# Fitting a minibinder to a PAS domain

A protein surface that mixes exposed aromatic rings, backbone polar groups and charges of both signs poses a chemical problem. A binder must cover the greasy parts while compensating the polar groups for the water they lose. Here that surface belongs to a PAS domain-containing protein, and its partner is a helical minibinder of 69 residues.

Target sequence: MTLRRGVLAAIDADRGAFRSRFSALIDEHGLDLALPPARSDRPADRTERESVLVDRVRAFDDLPLGLTLTGPAYRDTPVVYVNRWFREWTGYALDELRGRNPRLFQGADPDADARADFREALSTWSAVTVELRNRRRDGTPFANRVSLRPLFGDAGTVTHWIAAQEPKAIDRSGEDSR

Starting binder: DHEEEELRLFREIFPDEEAARKFLERMLERPRKLYEEGWFESREEYERFLEKRRRHLEHVHEYVMRERR

Predicted structure:
């Protein structure tokens, strides 16, 4: 089982199942992570459901896998939380990201095929993996493999979306150097 | 089998059966392809994903039927 698949499945775990799935991931992959303490300073406009999801993504703050949690598609998937590792990789602070659509990572040259693939997954409540170029805050391009899926609340409705990002630096010696 | 049950729900939402079948095909194609490519953790996770999405559709259906009354 790849780390990406296990992490996405853990974030989507039913109520009460996250701790056991997190422990299983730690054991399987030999990870050095611990569950962070629950935050008591929850923003007044954040629902309990959203706080649970943020806490789950925070458990992977130091994992070398980018994670972006967003709200629902009808609000244009506004960023709720991005794990620390991906914030550091991209150079963005959380308050620069919160409330914005993740297309911000694409910069000025968005990929039309990638956007169509994302749109189809969002409109059918499906999953998708797309490979595209993204840009750090300073404009540096990087290759990114993005895996997106819906998150279902206890009532059975899609409340949020989660994206896993697997970025790679673009090396000048690795570019078309022939 | 889940396809037939989902189609029944869609027939009540969409204007005709062709529209319902086309939407169902779109909904099933991508997750099936992803499962075949190993995107999901396991067959059990894939089946749980489909079940969760079916529950979502039931809520959409209930909402649409309520609004039409």
């Amino acid at each position: 089982m790849t780390l990406r698949r296990g992490v996405l499945a853990a974030i989507d775990a039913d109520r009460g199942a996250f701790r056991s799935r997190f422990s299983a991931l730690i054991d399987e992959h030999g990870l050095d992570l611990a569950l962070p303490p629950a935050r008591s300073d929850r923003p007044a406009d954040r629902t309990e459901r959203e706080s649970v999801l943020v806490d789950r993504v925070r458990a992977f703050d130091d994992l070398p896998l980018g994670l972006t949690l967003t709200g629902p598609a009808y609000r244009d998937t506004p960023v709720v939380y991005v794990n620390r590792w991906f914030r550091e990789w991209t150079g963005y602070a959380l308050d620069e990201l919160r409330g914005r659509n993740p297309r911000l990572f694409q910069g000025a040259d968005p990929d039309a095929d990638a956007r169509a693939d994302f749109r189809e997954a969002l409109s059918t409540w499906s999953a998708v993996t797309v490979e595209l170029r993204n840009r750090r805050r300073d404009g540096t391009p990087f290759a990114n493999r993005v895996s997106l899926r819906p998150l279902f609340g206890d009532a059975g409705t899609v409340t949020h979306w989660i994206a896993a990002q697997e970025p790679k630096a673009i090396d000048r010696s690795g570019e078309d150097s022939r | 089998d889940h396809e037939e049950e989902e189609l029944r729900l869609f027939r009540e939402i969409f204007p005709d059966e062709e529209a319902a079948r086309k939407f169902l095909e779109r909904m099933l194609e991508r997750p099936r392809k992803l499962y075949e490519e190993g995107w999901f953790e396991s067959r059990e996770e894939y089946e749980r994903f489909l079940e969760k999405r079916r529950r979502h559709l039931e809520h959409v259906h209930e909402y649409v039927m309520r609004e039409r009354r």

All structures and binding outcomes here come from a prediction model, not from measurement. Each variant is built on and compared with the reference, the best design so far, beginning with the starting binder. Residues belong to the binder unless marked as the target's.

## 1. R53L/H56W

In helix 3, Arg53 hydrogen-bonds to the backbone of target Thr124, and His56 to target Trp125, Gly156 and Val158. Both rest against target Trp125 and Phe152. With R53L/H56W, predicted binding drops sharply.

No reliable pose emerges. Lost hydrogen bonds or tryptophan's bulk could be responsible.

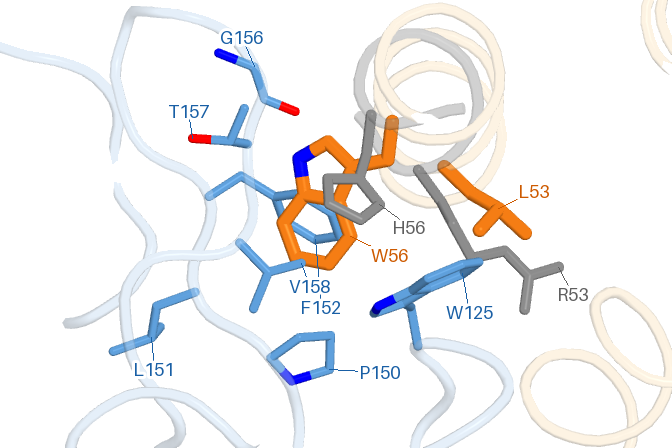
R53L/H56W is overlaid on the reference pose near target Trp125 and Phe152, with old side chains gray, new ones orange and target residues blue. Each close-up shows one of several predicted models, with close polar atoms joined by dashes; only those that persist from model to model count as bonds in the text.

## 2. R53L

R53L alone removes the arginine that reaches the backbone of target Thr124. The computed verdict is destabilizing for binding.

The pose is uncertain, but leucine's side chain cannot donate a hydrogen bond, a plausible cost. The steeper fall in variant 1 suggests that H56W adds harm.

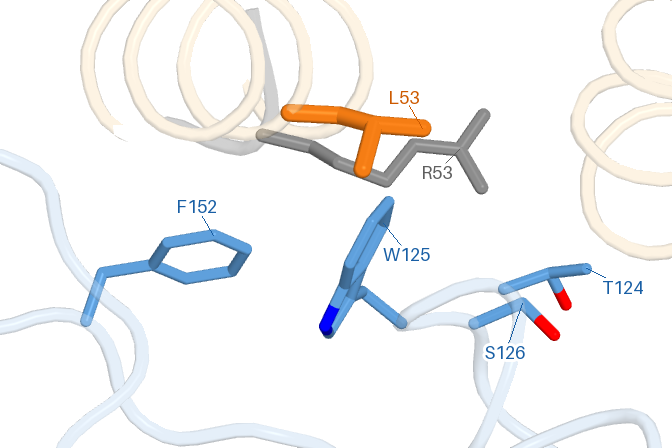
R53L appears beside target Thr124, Trp125 and Phe152.

## 3. E45V

Glu45, in helix 3, touches target Ala9 and forms a salt bridge with target Arg149. The E45V change seems to hurt badly in the prediction.

The model cannot place this binder confidently. Valine lacks the charge and suits helices less well, and either might matter.

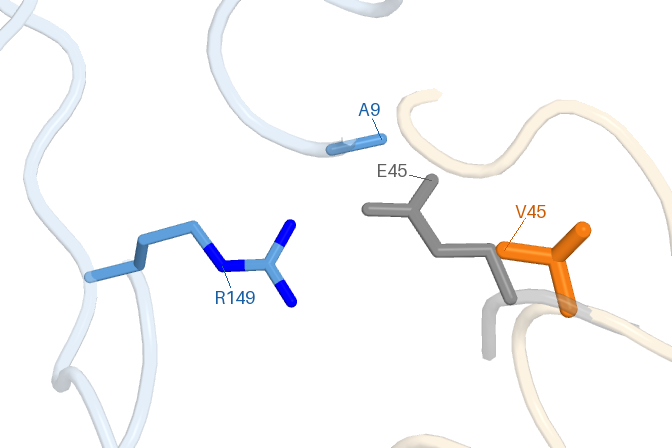
E45V is overlaid on the reference pose near target Ala9 and Arg149.

## 4. R26Q/F40I

Arg26, in helix 2, pairs with target Glu120, hydrogen-bonds to target Ser123 and touches target Thr124. The loop residue Phe40 makes a backbone hydrogen bond to target Arg5. Predicted affinity for R26Q/F40I shows a large decline from the reference.

No dependable pose results. Losing the salt bridge may contribute, but the edits' effects cannot be separated.

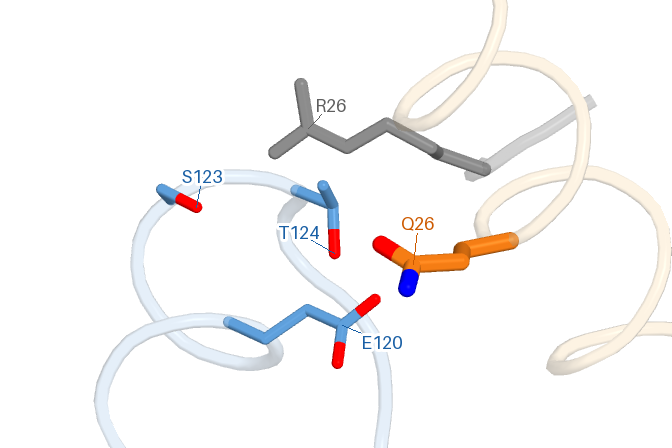
R26Q is shown with target Glu120, Ser123 and Thr124.

## 5. R30A

Arg30, in helix 2, forms a salt bridge with target Asp117 and lies against target Ala127 and Val128. Of the reference and the R30A variant, the better predicted binder is the reference.

The new contacts are unresolved. Alanine presumably gives up both charge pairing and packing, with nothing to compensate.

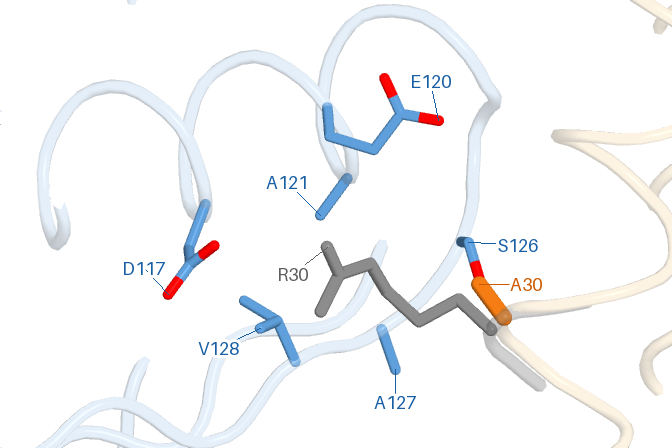
R30A appears near target Asp117, Ala127 and Val128.

## 6. W39Y

From the loop between helices 2 and 3, Trp39 contacts target Leu8, Ala127, Ser147 and Arg149 and hydrogen-bonds to target Thr129. W39Y is predicted to be affinity-reducing.

The binder's placement is doubtful. Tyrosine's smaller ring probably cannot span the surface that the indole covers.

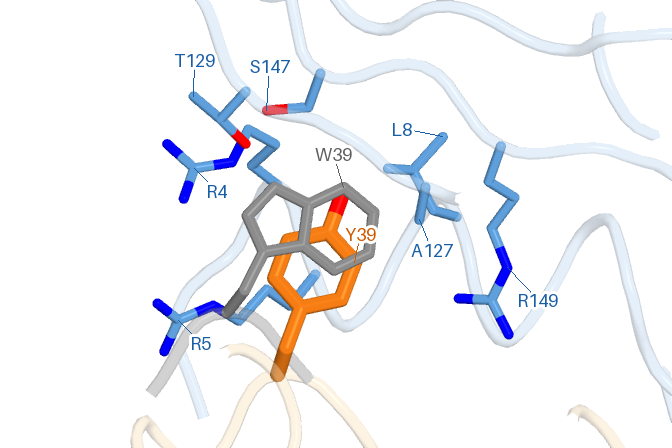
W39Y is shown among target Leu8, Ala127, Thr129 and Arg149.

## 7. R48E

Arg48, in helix 3, forms a salt bridge with target Asp14. With R48E, modelled binding holds about steady, and the reference stays.

Glu48 now sits near a like charge, and a few contacts shift elsewhere. The tolerated reversal suggests that this bridge contributes little, perhaps because water screens it.

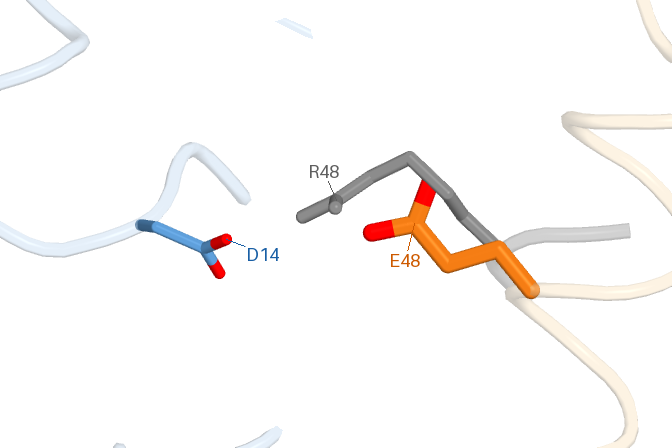
R48E appears beside target Asp14.

## 8. F40S

Phe40 meets target Arg5 through a backbone hydrogen bond. The model's verdict on F40S is destabilizing for binding.

No trustworthy pose is available. Serine has the same backbone, so the old contact does not explain the loss; the ring may help shape the loop.

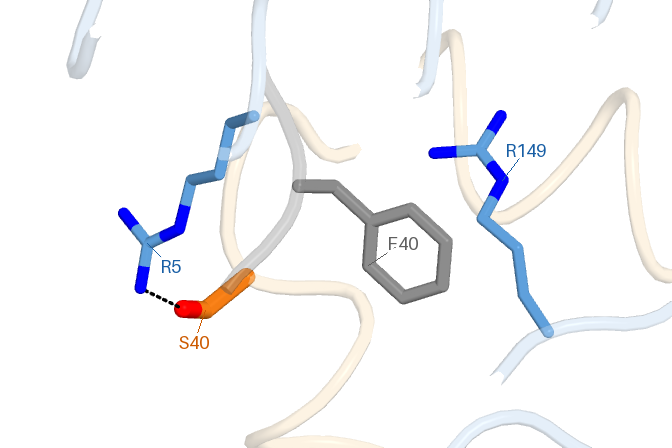
F40S is shown with target Arg5 and Arg149.

## 9. K52E

Lys52, in helix 3, pairs with target Asp12 and Asp14 and leans on target Phe152. The K52E change seems to hurt predicted binding.

The model settles on no clear pose. Repulsion between glutamate and the target's aspartates is a likely cause.

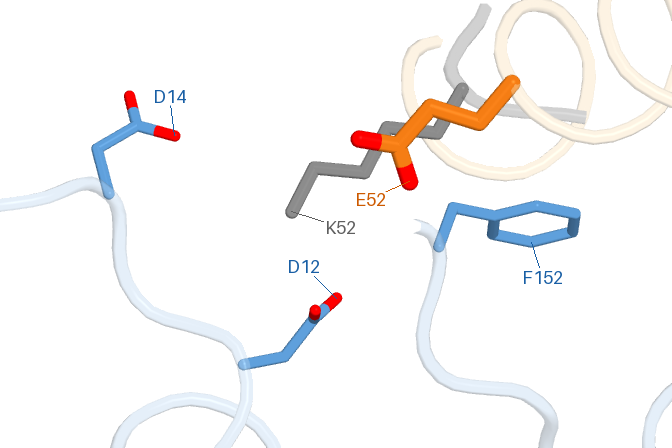
K52E appears near target Asp12, Asp14 and Phe152.

## 10. R30A/L34M

Arg30 bridges to target Asp117, while Leu34, a helical turn away, touches target Ala127. Predicted affinity for R30A/L34M shows a large improvement, and both edits enter the reference.

Ala30 only grazes target Thr124 and Ser126, whereas Met34 lies against target Ser126 and Ala127. Met27 also gains contact with target Trp125. Since R30A alone ranks lower, L34M appears to make the difference, perhaps because flexible methionine fits the surface better. Whether it needs the room that Ala30 leaves is untested.

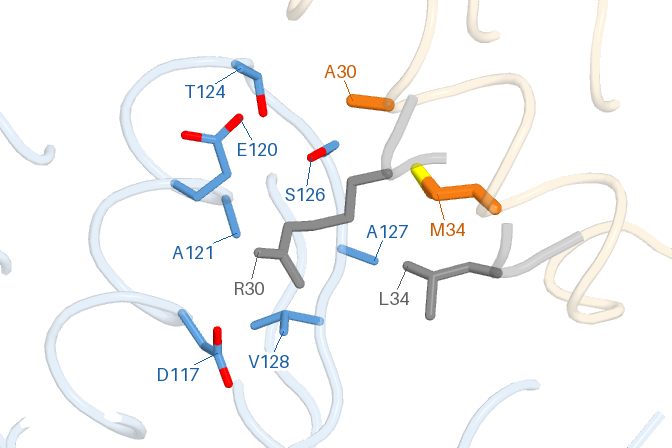
R30A/L34M is shown with target Asp117, Ser126 and Ala127.

## 11. F10L

Phe10, in helix 1, has no persistent contact with the target. Between the reference and the F10L variant, the better predicted binder is the variant, which becomes the reference.

Leu10 also stays off the interface. Elsewhere, Phe23 gains packing against target Thr124 and His56 a hydrogen bond to target Trp125, while other contacts lapse. The effect may be indirect, through the packing of the binder's helices.

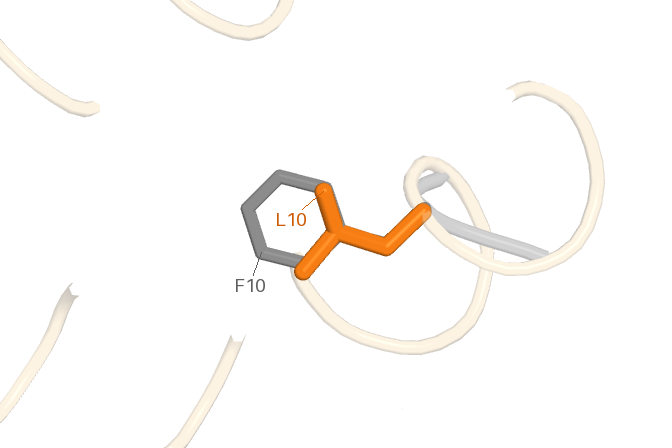
F10L is shown with no target residue near enough to draw.

## 12. F40Y/R55H

Phe40 now just brushes target Met1, and Arg55, in helix 3, rests on target Gly156. F40Y/R55H is predicted to be strongly affinity-reducing.

Without a reliable pose or either edit alone, the cause stays open. Still, every variant replacing Phe40 ranks lower, consistent with a structural role.

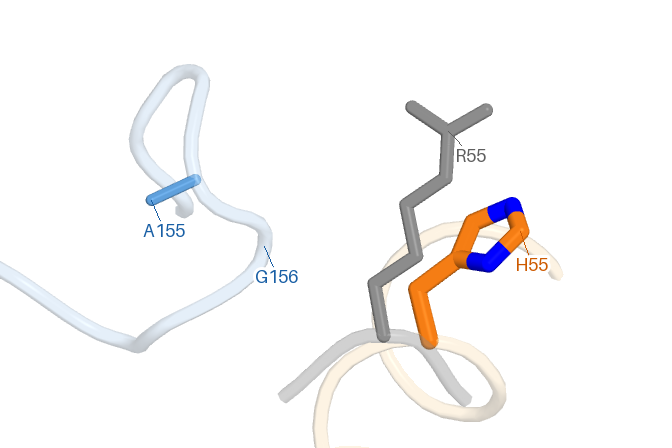
R55H appears beside target Ala155 and Gly156.

## 13. R53Y

In this reference, Arg53 hydrogen-bonds to the backbone of target Thr124 and Trp125 and touches target Phe152. With R53Y, modelled binding drops steeply.

Tyr53 lies against target Thr124 and Trp125 but hydrogen-bonds only to the former, and it loses target Phe152. Together with R53L, this suggests that the site favors arginine's reach and multiple hydrogen-bond donors.

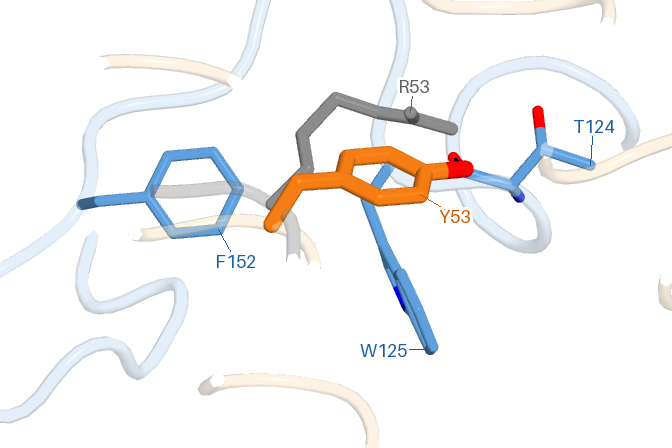
R53Y is shown with target Thr124, Trp125 and Phe152.

## 14. W39F

Trp39 now nestles among target Arg5, Leu8, Ala127, Ser147 and Arg149. The computed verdict on W39F is strongly destabilizing for binding.

Phe39 retains only target Ala127. As with tyrosine, a single ring seems too small for this site.

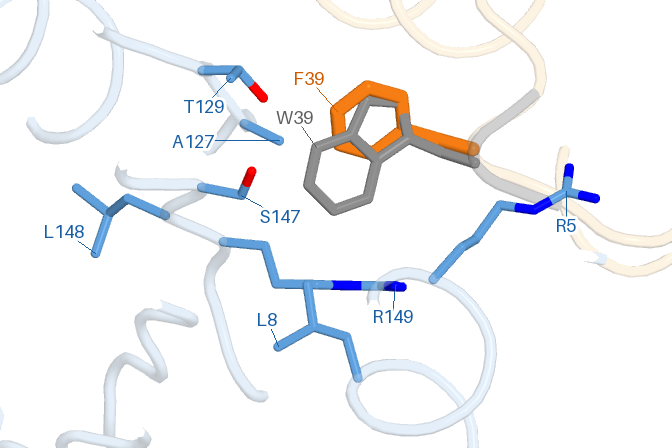
W39F appears among target Arg5, Leu8, Ala127 and Arg149.

## 15. R26Q/E45V

Arg26 still engages target Glu120 and Ser123, while Glu45 now pairs with target Arg21. The R26Q/E45V change seems to hurt predicted binding greatly.

Gln26 merely skims target Thr124, and Val45 makes no lasting contact. The lost salt bridges are a plausible cause. E45V alone is very costly in variant 3, so the share due to R26Q is unknown.

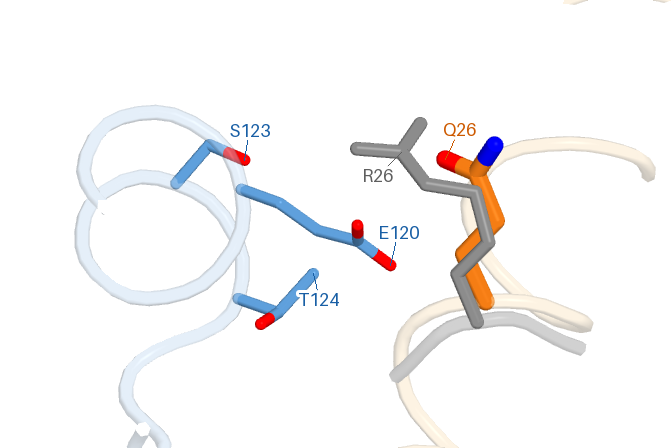
R26Q is shown near target Glu120, Ser123 and Thr124.

## 16. K52R

Lys52 currently pairs with target Asp14 and touches target Phe152. Predicted affinity for K52R shows no real departure from the reference, so lysine stays.

Arg52 keeps the packing and pairs with target Asp12 instead, but approaches the positive target Arg149. Read alongside K52E, this suggests that charge matters more than exact shape.

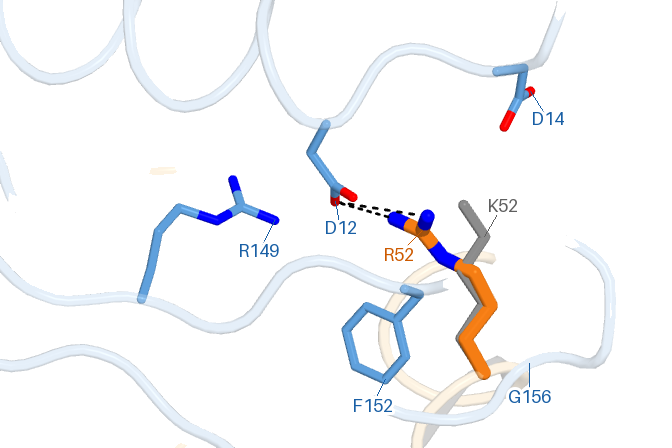
K52R appears with target Asp12, Asp14, Arg149 and Phe152.

## 17. M27Y

Met27, in helix 2, lies against target Trp125. Of the reference and the M27Y variant, the model favors the variant, and the edit is kept.

Tyr27 keeps that contact, and Val60 now also reaches target Trp125. An aromatic neighbor may enclose the target's indole more snugly.

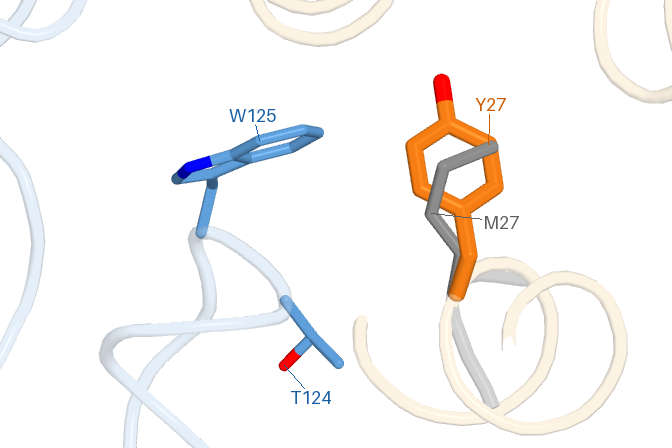
M27Y is shown beside target Thr124 and Trp125.

## What this target wants from a binder

The best design overall carries F10L/M27Y/R30A/L34M. Its modelled interface is confident, and it is predicted to bind far better than the start.

Final binder: DHEEEELRLLREIFPDEEAARKFLERYLEAPRKMYEEGWFESREEYERFLEKRRRHLEHVHEYVMRERR

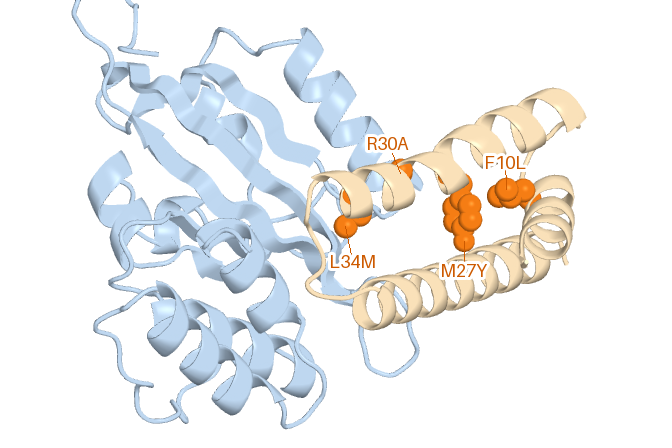
The final complex shows the target in pale blue, the binder in pale orange and the side chains that differ from the start as orange spheres.

The predictions favor surrounding target Trp125 with aromatic and hydrophobic side chains, here Tyr27, Leu57 and Val60, alongside the hydrogen-bonding Arg53 and His56. They also favor a full indole at position 39, and methionine at 34 in combination with alanine at 30. Leu10 and Phe40 seem to help indirectly.

Among the charges, the predictions support a positive residue at 52 and glutamate over valine at 45, with less direct evidence for Arg26. Position 48 tolerates reversal, so a modelled salt bridge need not be important. They argue against shrinking Trp39, replacing Arg53 or Phe40, crowding position 56 with tryptophan, or placing an acid at 52.